Designing a nanobody against the CATRA-Associated Small Protein domain-containing protein of Actinomadura

The target sequence, which may be one domain of the full protein: MEKPLQAEAIGILREVLEWRLPRVRWERVERRLDDVAGALAEGDPANLRNAVYALELSGPDRAARIEDVLVLAPPPPTRERVGELVHRLESSVETPPAQVASGREDDASAG

The starting binder, a nanobody (VHH): EVQLVESGGGVVQPGGSLRLSCVASRIISELYYMAWYRQTPGNQRDWLATITYSGITNYADSVKGRFTVSRDNAKNTVYLQMNSLRPEDTALYYCRDVLYDYWGQGTLVTVSS

Backbone model:
């Protein structure tokens, strides 16, 4: 995974921690976080980019006026999910130094 | 100021056990997603374990079955129980708040061969 996409994804995930949203909007955010998790599992950068963008769009409108609607900080399960995704994103780039000891393959047989 | 403080390091013989603690000094670190790492001289920090606020844990293969992470929310503390210690476990051990990227100063564990 390319470092710029990963850094952007982590940045947006951490922004979620600052969001204040009505309860029903947090349900939408949770679905967007599930989409990010799915894209990470598939390993497709285009899907990850799209999922992260959709997540970003689910956040507060900075031009929104003050309303009667009660807004909430991220629920505890949402905070756990953000941490999990940040950890997974960081783990996807932390590759141990590869031993390039031979031209022969790691999966040379039986695969 | 937000501080994570590790403690419980020391010198132990191979096969021994040791329990590390990580205490958050402020409420703003509510320990929502915590991790343990270790570092030997000249190397990167290696991830060892994670624990969520709800208590879900995950471990690196190198320590699975020997190390156990746990938490005490009343004390705002996370623990690392290390059993069956080996000389290669000798390292500086760090806790980290993954959400906010806070690190402790580390506590040294030495397993004498």
């Amino acid at each position: 995974m390319e470092k710029p996409l990963q850094a952007e994804a982590i940045g947006i995930l951490r922004e979620v921690l600052e969001w204040r949203l009505p309860r029903v909007r947090w349900e939408r955010v949770e679905r967007r976080l599930d989409d990010v998790a799915g894209a990470l599992a598939e390993g497709d950068p285009a899907n990850l980019r799209n999922a992260v963008y959709a997540l970003e769009l689910s956040g507060p409108d900075r031009a929104a006026r003050i309303e009667d609607v009660l807004v909430l900080a991220p629920p505890p399960p949402t905070r756990e999910r953000v941490g999990e995704l940040v950890h997974r994103l960081e783990s996807s780039v932390e590759t141990p130094p590869a031993q390039v000891a031979s031209g022969r393959e790691d999966d040379a047989s039986a695969g | 100021e937000v501080q994570l403080v590790e403690s419980g390091g020391g010198v132990v013989q191979p096969g021994g056990s040791l329990r590390l603690s990580c205490v958050a000094s402020r409420i703003i670190s509510e320990l929502y997603y915590m991790a343990w790492y270790r570092q030997t001289p000249g190397n990167q920090r290696d991830w060892l374990a994670t624990i969520t606020y709800s208590g879900i844990t995950n471990y690196a293969d190198s320590v699975k079955g020997r190390f156990t992470v746990s938490r005490d929310n009343a004390k705002n503390t996370v623990y690392l129980q290390m059993n069956s210690l080996r000389p290669e476990d000798t390292a500086l051990y760090y806790c980290r708040d993954v959400l906010y990227d806070y690190w402790g100063q580390g506590t040294l564990v030495t397993v004498s061969s």

Residues are numbered sequentially along each chain, not by an antibody scheme. The site is a helical surface of the target, where the charged R14, R79, E80, E84 and E90 accompany H87 and the nonpolar L17, P76, V82, G83 and V86.

In the binder's CDR1, E30 forms a salt bridge with target R79, Y32 rests against P76 and R79, and Y33 covers G83, E84 and H87. Target H87 also meets the binder's framework W47 and CDR2 T50, while target E80 touches T52 and hydrogen-bonds with S54, both in CDR2. In CDR3, V98 and L99 make backbone hydrogen bonds to target R14 and, together with Y100, contact the target's V86, V82 and L17. Binder R96 pairs with target E90 but lies near the like charge of R14, which binder D101 also touches.

All structures here are computed rather than measured, as is every judgment that a replacement strengthens, weakens or maintains binding. Each mutant is made from, and compared with, the best design so far, called the template.

1. Y53P/Y100F is strongly disfavored by the calculation. In the template, Y53 of CDR2 only grazes target E80, and Y100 of CDR3 lies against target L17. The mutant cannot be placed reliably on the target, so its contacts are unknown. Proline restricts the backbone and may distort CDR2, while phenylalanine removes only a hydroxyl, but their effects cannot be separated. The starting design remains the template.

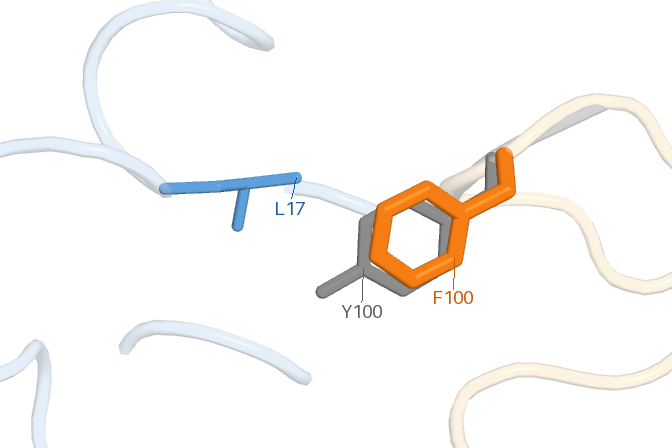
Y100F beside target L17, with the mutant laid onto the template's pose, the old side chain in gray, the new one in orange and the target in blue. Throughout, dashed lines are the polar contacts of just the one model drawn; some don't hold up in repeat predictions, and the text doesn't count them.

2. Y33E/Y100G gives a large predicted loss. Both replacements remove an aromatic ring, one from the target's G83, E84 and H87 and the other from its L17, and no dependable binding mode emerges. Glutamate would also bring a negative charge near target E84, so repulsion may add to the cost of the lost packing.

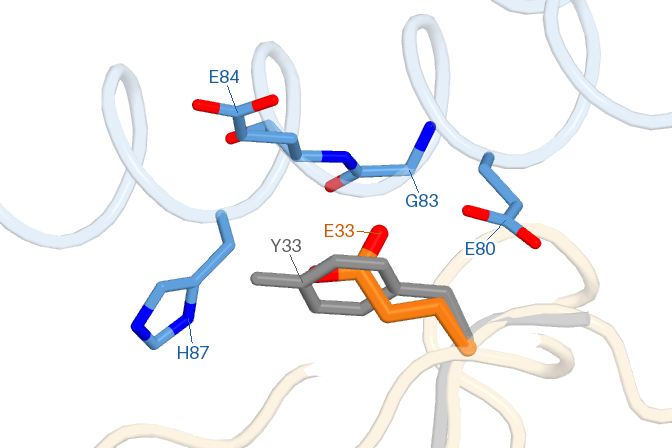
Y33E, overlaid on the template's pose, with target E80, G83, E84 and H87.

3. G55L/L99A is computed to be favorable and becomes the template. In CDR3, A99 keeps the backbone hydrogen bond to target R14 and the contact with V82, but gives up leucine's reach to L17 and R79. Elsewhere, binder V98 gains contact with target G83 and H87, and binder Y32 with target E80. The smaller side chain may let its neighbors settle closer. Position 55 in CDR2 has no steady target contact as either glycine or leucine, though an indirect contribution is possible.

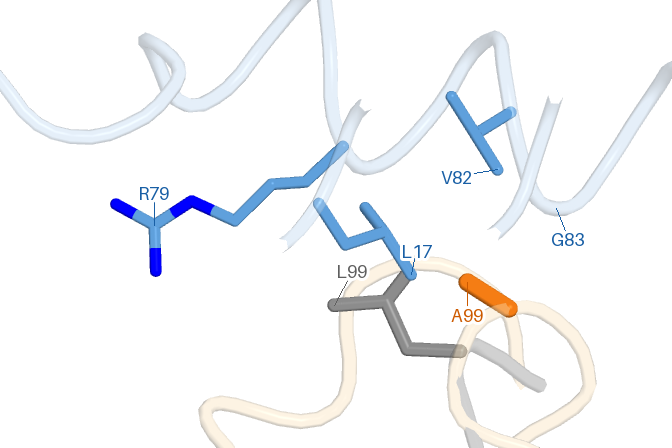
L99A among target L17, R79, V82 and G83.

4. The calculation strongly disfavors Y33R/D101I. The template has the Y33 ring over target G83, E84 and H87, and its CDR3 residue D101 now forms a salt bridge with target R14. Arginine might seem a good partner for E84, but the mutant has no reliable pose. A flexible, charged chain is probably a poor substitute for a flat ring here, and isoleucine offers R14 no polar partner.

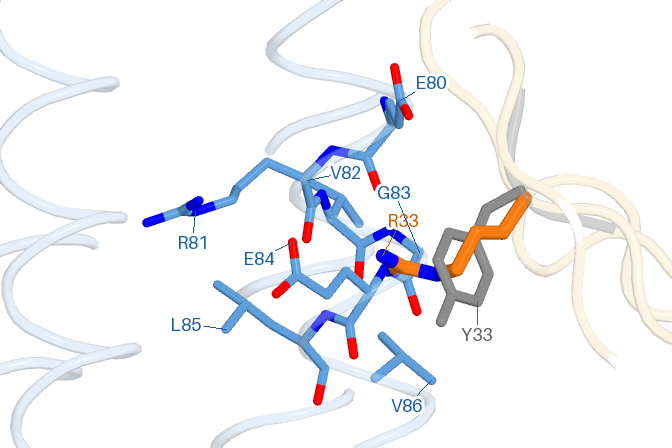
Y33R, placed on the template's pose, with target residues E80 through V86.

5. For V98L/D101S, the predicted loss is large. Binder V98 sits against target G83, V86 and H87 while its backbone bonds to R14, the arginine that also pairs with binder D101. The mutant's placement is uncertain. Leucine may be too long for the space that valine fills, and serine gives up the charge pairing, so either could contribute.

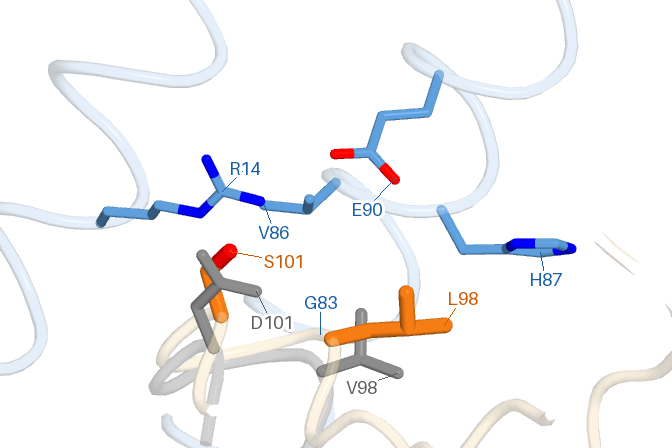
V98L and D101S with target R14, G83, V86, H87 and E90.

6. Y32N/D101Y is computed to be highly unfavorable. Where Y32 lies across target P76, R79 and E80, the shorter N32 only brushes P76 and R79. Y101 still contacts target R14, with a hydrogen bond in place of the salt bridge. The binder shifts, and its T52 loses a hydrogen bond that it makes to target E80 in the template. Insufficient reach at position 32 is a plausible part of the explanation.

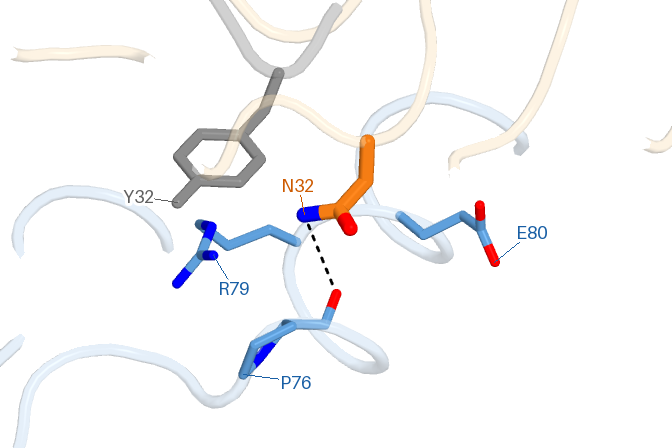
Y32N next to target P76, R79 and E80.

7. Y33N/T50R brings a large predicted loss. Binder Y33 and T50 both lean on target H87, so this mutant alters the surroundings of that histidine from CDR1 and CDR2 at once. It yields no trustworthy complex. Asparagine probably covers too little surface, and arginine may be too bulky for threonine's place.

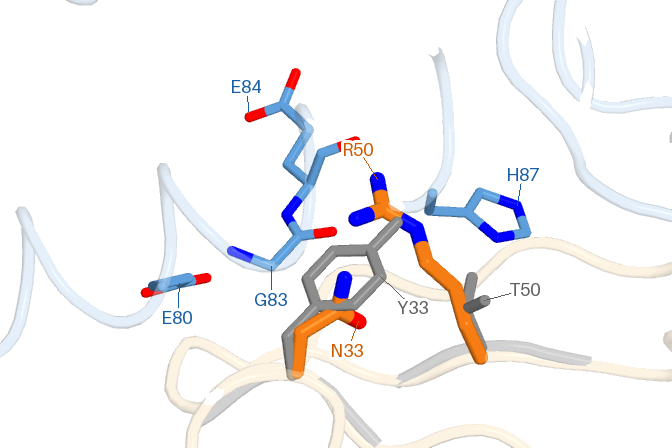
Y33N and T50R, superimposed on the template's pose, with target E80, G83, E84 and H87.

8. Y33H/V98L is heavily disfavored by the calculation. Both original side chains touch target G83 and H87, and without them the binder has no well-defined position. Histidine keeps a ring at 33, but a smaller and more polar one. Since V98L also appears in mutant 5, the leucine could account for much of this result.

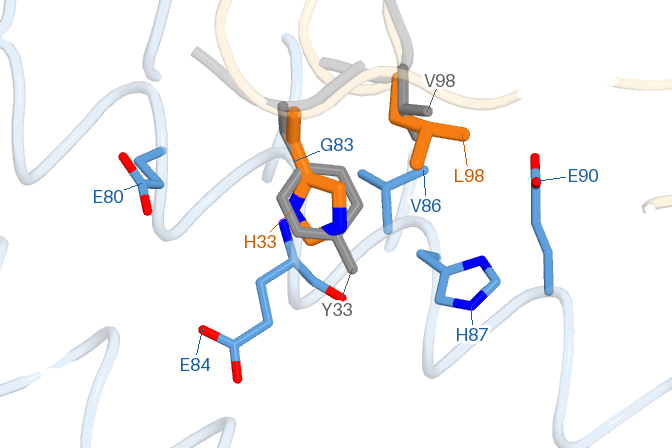
V98L and Y33H with target E80, G83, E84, V86, H87 and E90.

9. Y33F/D101N is a predicted gain, and both replacements are carried forward. The pose shifts, yet F33 retains tyrosine's contacts with target G83, E84 and H87. N101 stays against target R14 without the salt bridge. Thus neither the hydroxyl at 33 nor the charge at 101 is essential in this pairing, which suggests that the lost salt bridge alone does not explain mutants 4 to 6. Glycine leaves a flat patch on a helix, and a nonpolar ring may suit that patch at G83, although neither replacement is tested alone.

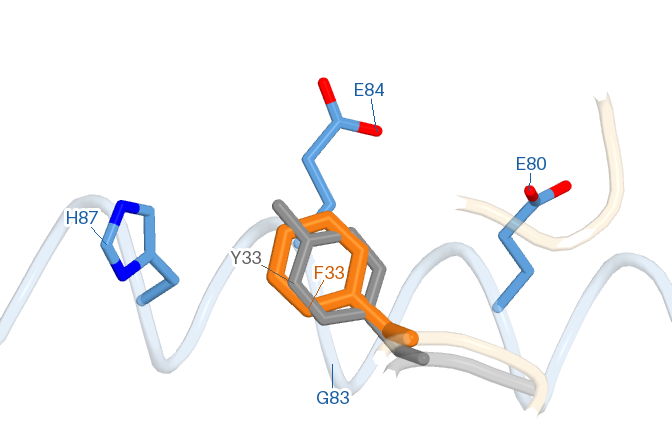
Y33F facing target E80, G83, E84 and H87.

10. The calculation favors Y32Q/T52P, which becomes the new template. Q32 keeps contact with target P76, R79 and E80, as the shorter asparagine of mutant 6 scarcely does. P52 loses threonine's hydrogen bond to target E80 and hardly meets that residue. However, the binder shifts, and its L55 now makes a backbone hydrogen bond to E80 and rests against E80 and E84. Proline may shape CDR2 so that the leucine introduced earlier reaches the target, but the credit belongs to the pair.

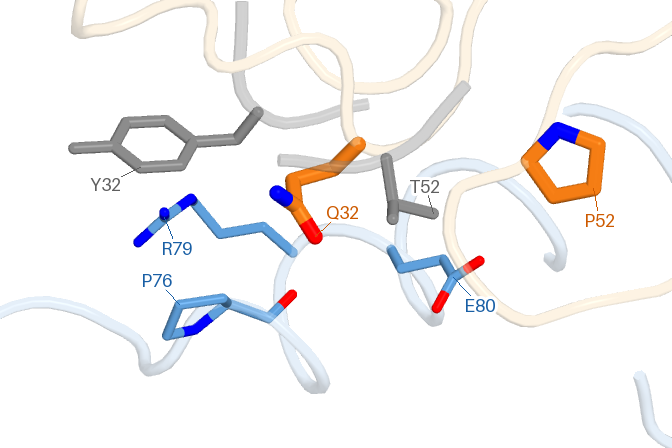
Y32Q and T52P with target P76, R79 and E80.

11. L55I/A99S is computed to be unfavorable. In a shifted pose, I55 keeps contact with target E84 but loses both the packing and the backbone hydrogen bond at E80. S99 retains the backbone bond to target R14 and trades the V82 contact for hydrogen bonds to the target backbone at R79 and G83. New hydrogen bonds need not help, because a hydroxyl must shed water to form them. That cost, or the weaker hold on E80, may explain the result.

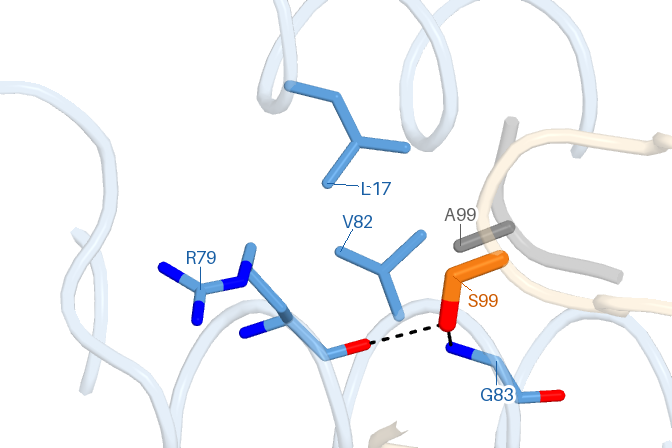
A99S among target L17, R79, V82 and G83.

12. A large predicted loss follows from T50Q/Y53N. The binder moves, and Q50 only skims target H87, against which threonine sits closely. N53 preserves the backbone hydrogen bond to target E80, which needs no particular side chain. The loosened H87 contact may matter, as may a role for tyrosine in shaping CDR2, but the contacts do not fully explain the size of the effect.

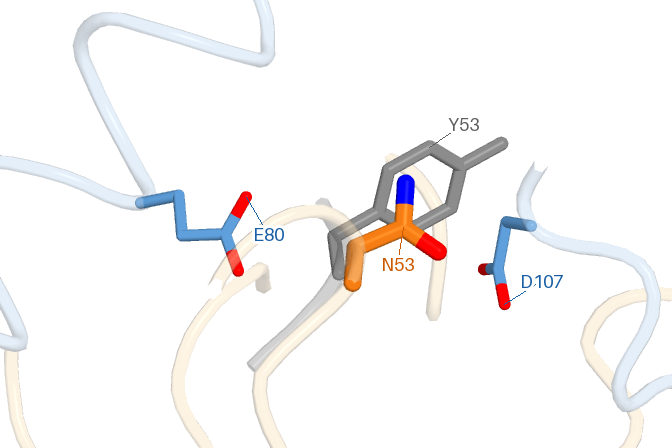
Y53N with target E80 and D107, the template laid onto the mutant's pose.

13. Y53H/V98Q is strongly disfavored by the calculation. In the template, the Y53 backbone bonds to target E80, and V98 lies against target V86 and H87 while its backbone bonds to R14. No convincing pose is found for the mutant. Glutamine would put a longer, polar group into a largely nonpolar contact, a likely mismatch, though histidine at 53 may share responsibility.

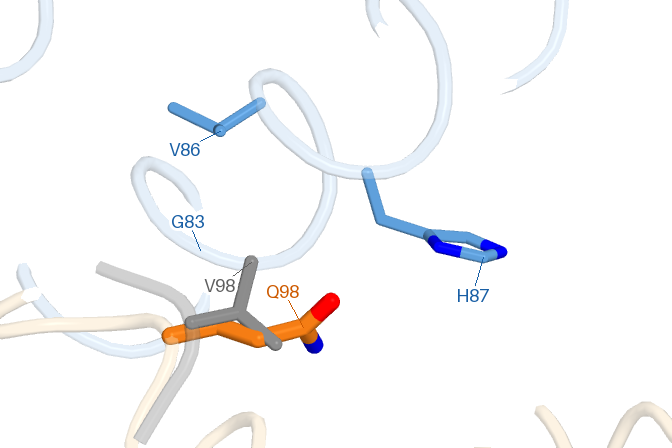
V98Q, overlaid on the template's pose, with target G83, V86 and H87.

14. Q32Y/T50K gives a predicted loss. Restoring tyrosine at 32 keeps the contacts with target P76, R79 and E80, whereas K50 makes only glancing contact with target H87 as the pose shifts. Arginine, glutamine and lysine at 50 have now all appeared in disfavored mutants. This suggests that a long, flexible side chain fits beside H87 less well than compact threonine.

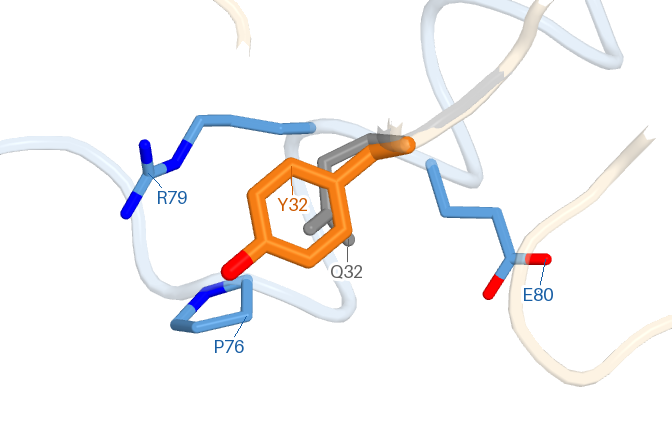
Q32Y with target P76, R79 and E80, the template superimposed on the mutant's pose.

15. F33N/N58K is computed to be very unfavorable. Binder F33 covers target G83, E84 and H87, while N58 in CDR2 has no consistent target contact. The mutant cannot be positioned with confidence. Removal of the ring is the likelier cause, in line with mutant 7, although an indirect effect of the lysine cannot be excluded.

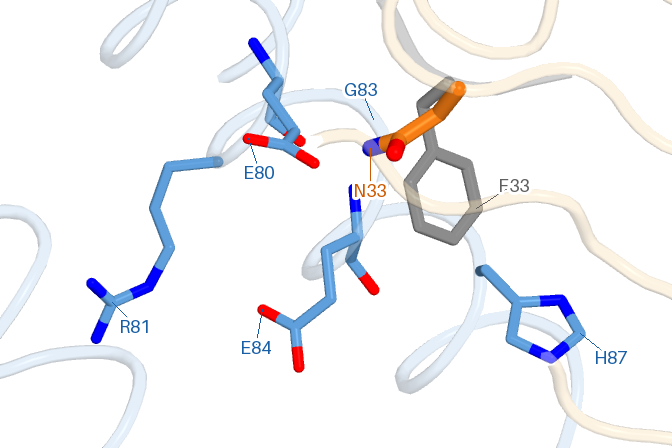
F33N, placed on the template's pose, with target E80, R81, G83, E84 and H87.

16. The calculation disfavors Y53G/V98I. G53 keeps the backbone bond to target E80, and I98 keeps valine's contacts with target R14, V86 and H87 while adding G83. The pose shifts, however, and the salt bridge between binder E30 and target R79 disappears. Extra bulk at 98 or a more flexible CDR2 could be responsible, so an added local contact must be weighed against changes elsewhere.

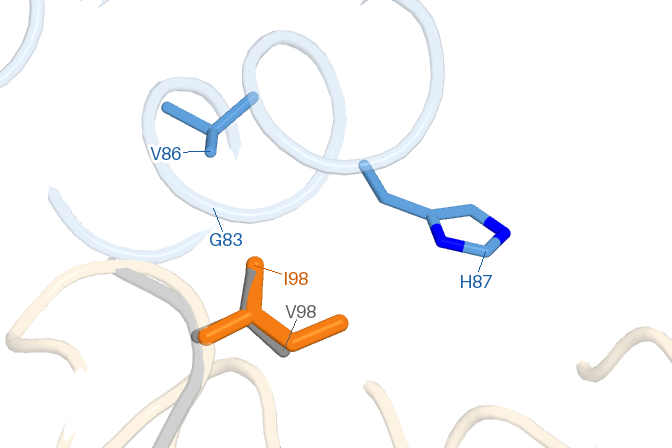
V98I beside target G83, V86 and H87.

17. Q32F/A99T is computed to be about neutral, and the template is retained. F32 meets the same target residues as glutamine, namely P76, R79 and E80. T99 keeps the backbone bond to target R14 and exchanges V82 for contacts with L17 and R79, including a hydrogen bond to the R79 backbone. As the pose shifts, binder Y53 settles against target E80, but binder E30 loses its salt bridge with R79. These changes may roughly cancel.

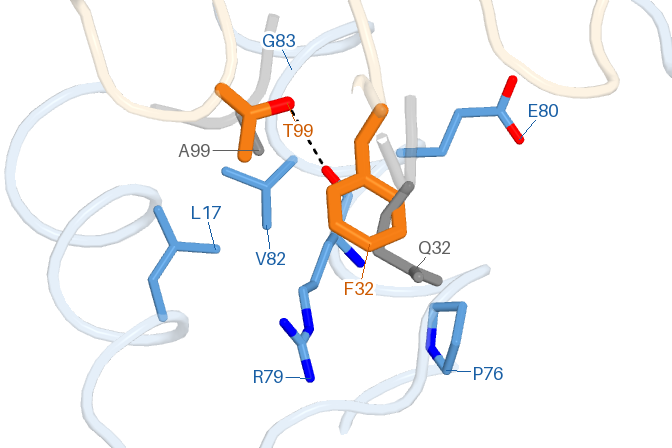
A99T and Q32F with target L17, P76, R79, E80, V82 and G83.

The best design overall is mutant 10, which carries Y32Q/Y33F/T52P/G55L/L99A/D101N. It shows a large predicted gain over the starting design, and its interface is modelled with confidence.

Its sequence: EVQLVESGGGVVQPGGSLRLSCVASRIISELQFMAWYRQTPGNQRDWLATIPYSLITNYADSVKGRFTVSRDNAKNTVYLQMNSLRPEDTALYYCRDVAYNYWGQGTLVTVSS

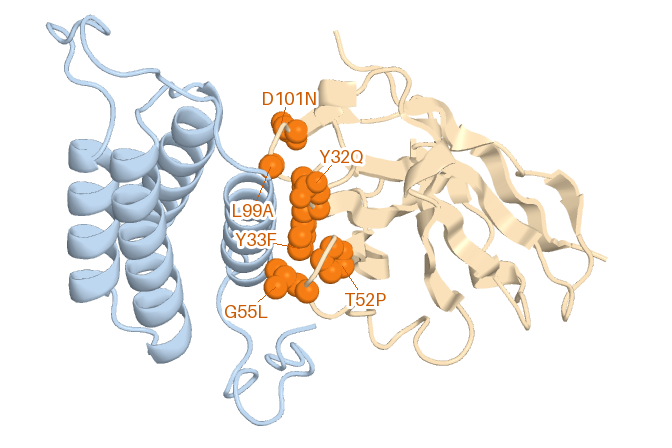
The whole final complex, with the target in pale blue, the binder in pale orange and the side chains that differ from the start as orange spheres.

The predictions favor a binder that fits closely around target G83, V86 and H87. This means a six-membered aromatic ring at binder position 33, phenylalanine in the best design, with compact V98 and T50 and the unchanged W47. Near target E80, they favor P52 together with L55, an arrangement in which the backbones of binder residues 53 to 55 bond to that glutamate. Position 32 appears to need enough length to span target P76, R79 and E80, as glutamine or an aromatic ring does.

In CDR3, the favored design holds target R14 through the backbones of V98 and A99, with neutral N101 alongside and Y100 against target L17 and R79. Alanine suffices at 99, and threonine is tolerated there in combination with F32. Salt bridges from binder E30 to target R79 and from binder R96 to target E90 complete the interface.

The predictions argue against charged or smaller polar residues at 33, long side chains at 50 and anything larger than valine at 98. Every mutant that replaces Y53 or Y100 is also disfavored. Because all replacements come in pairs, these preferences for single positions remain inferences.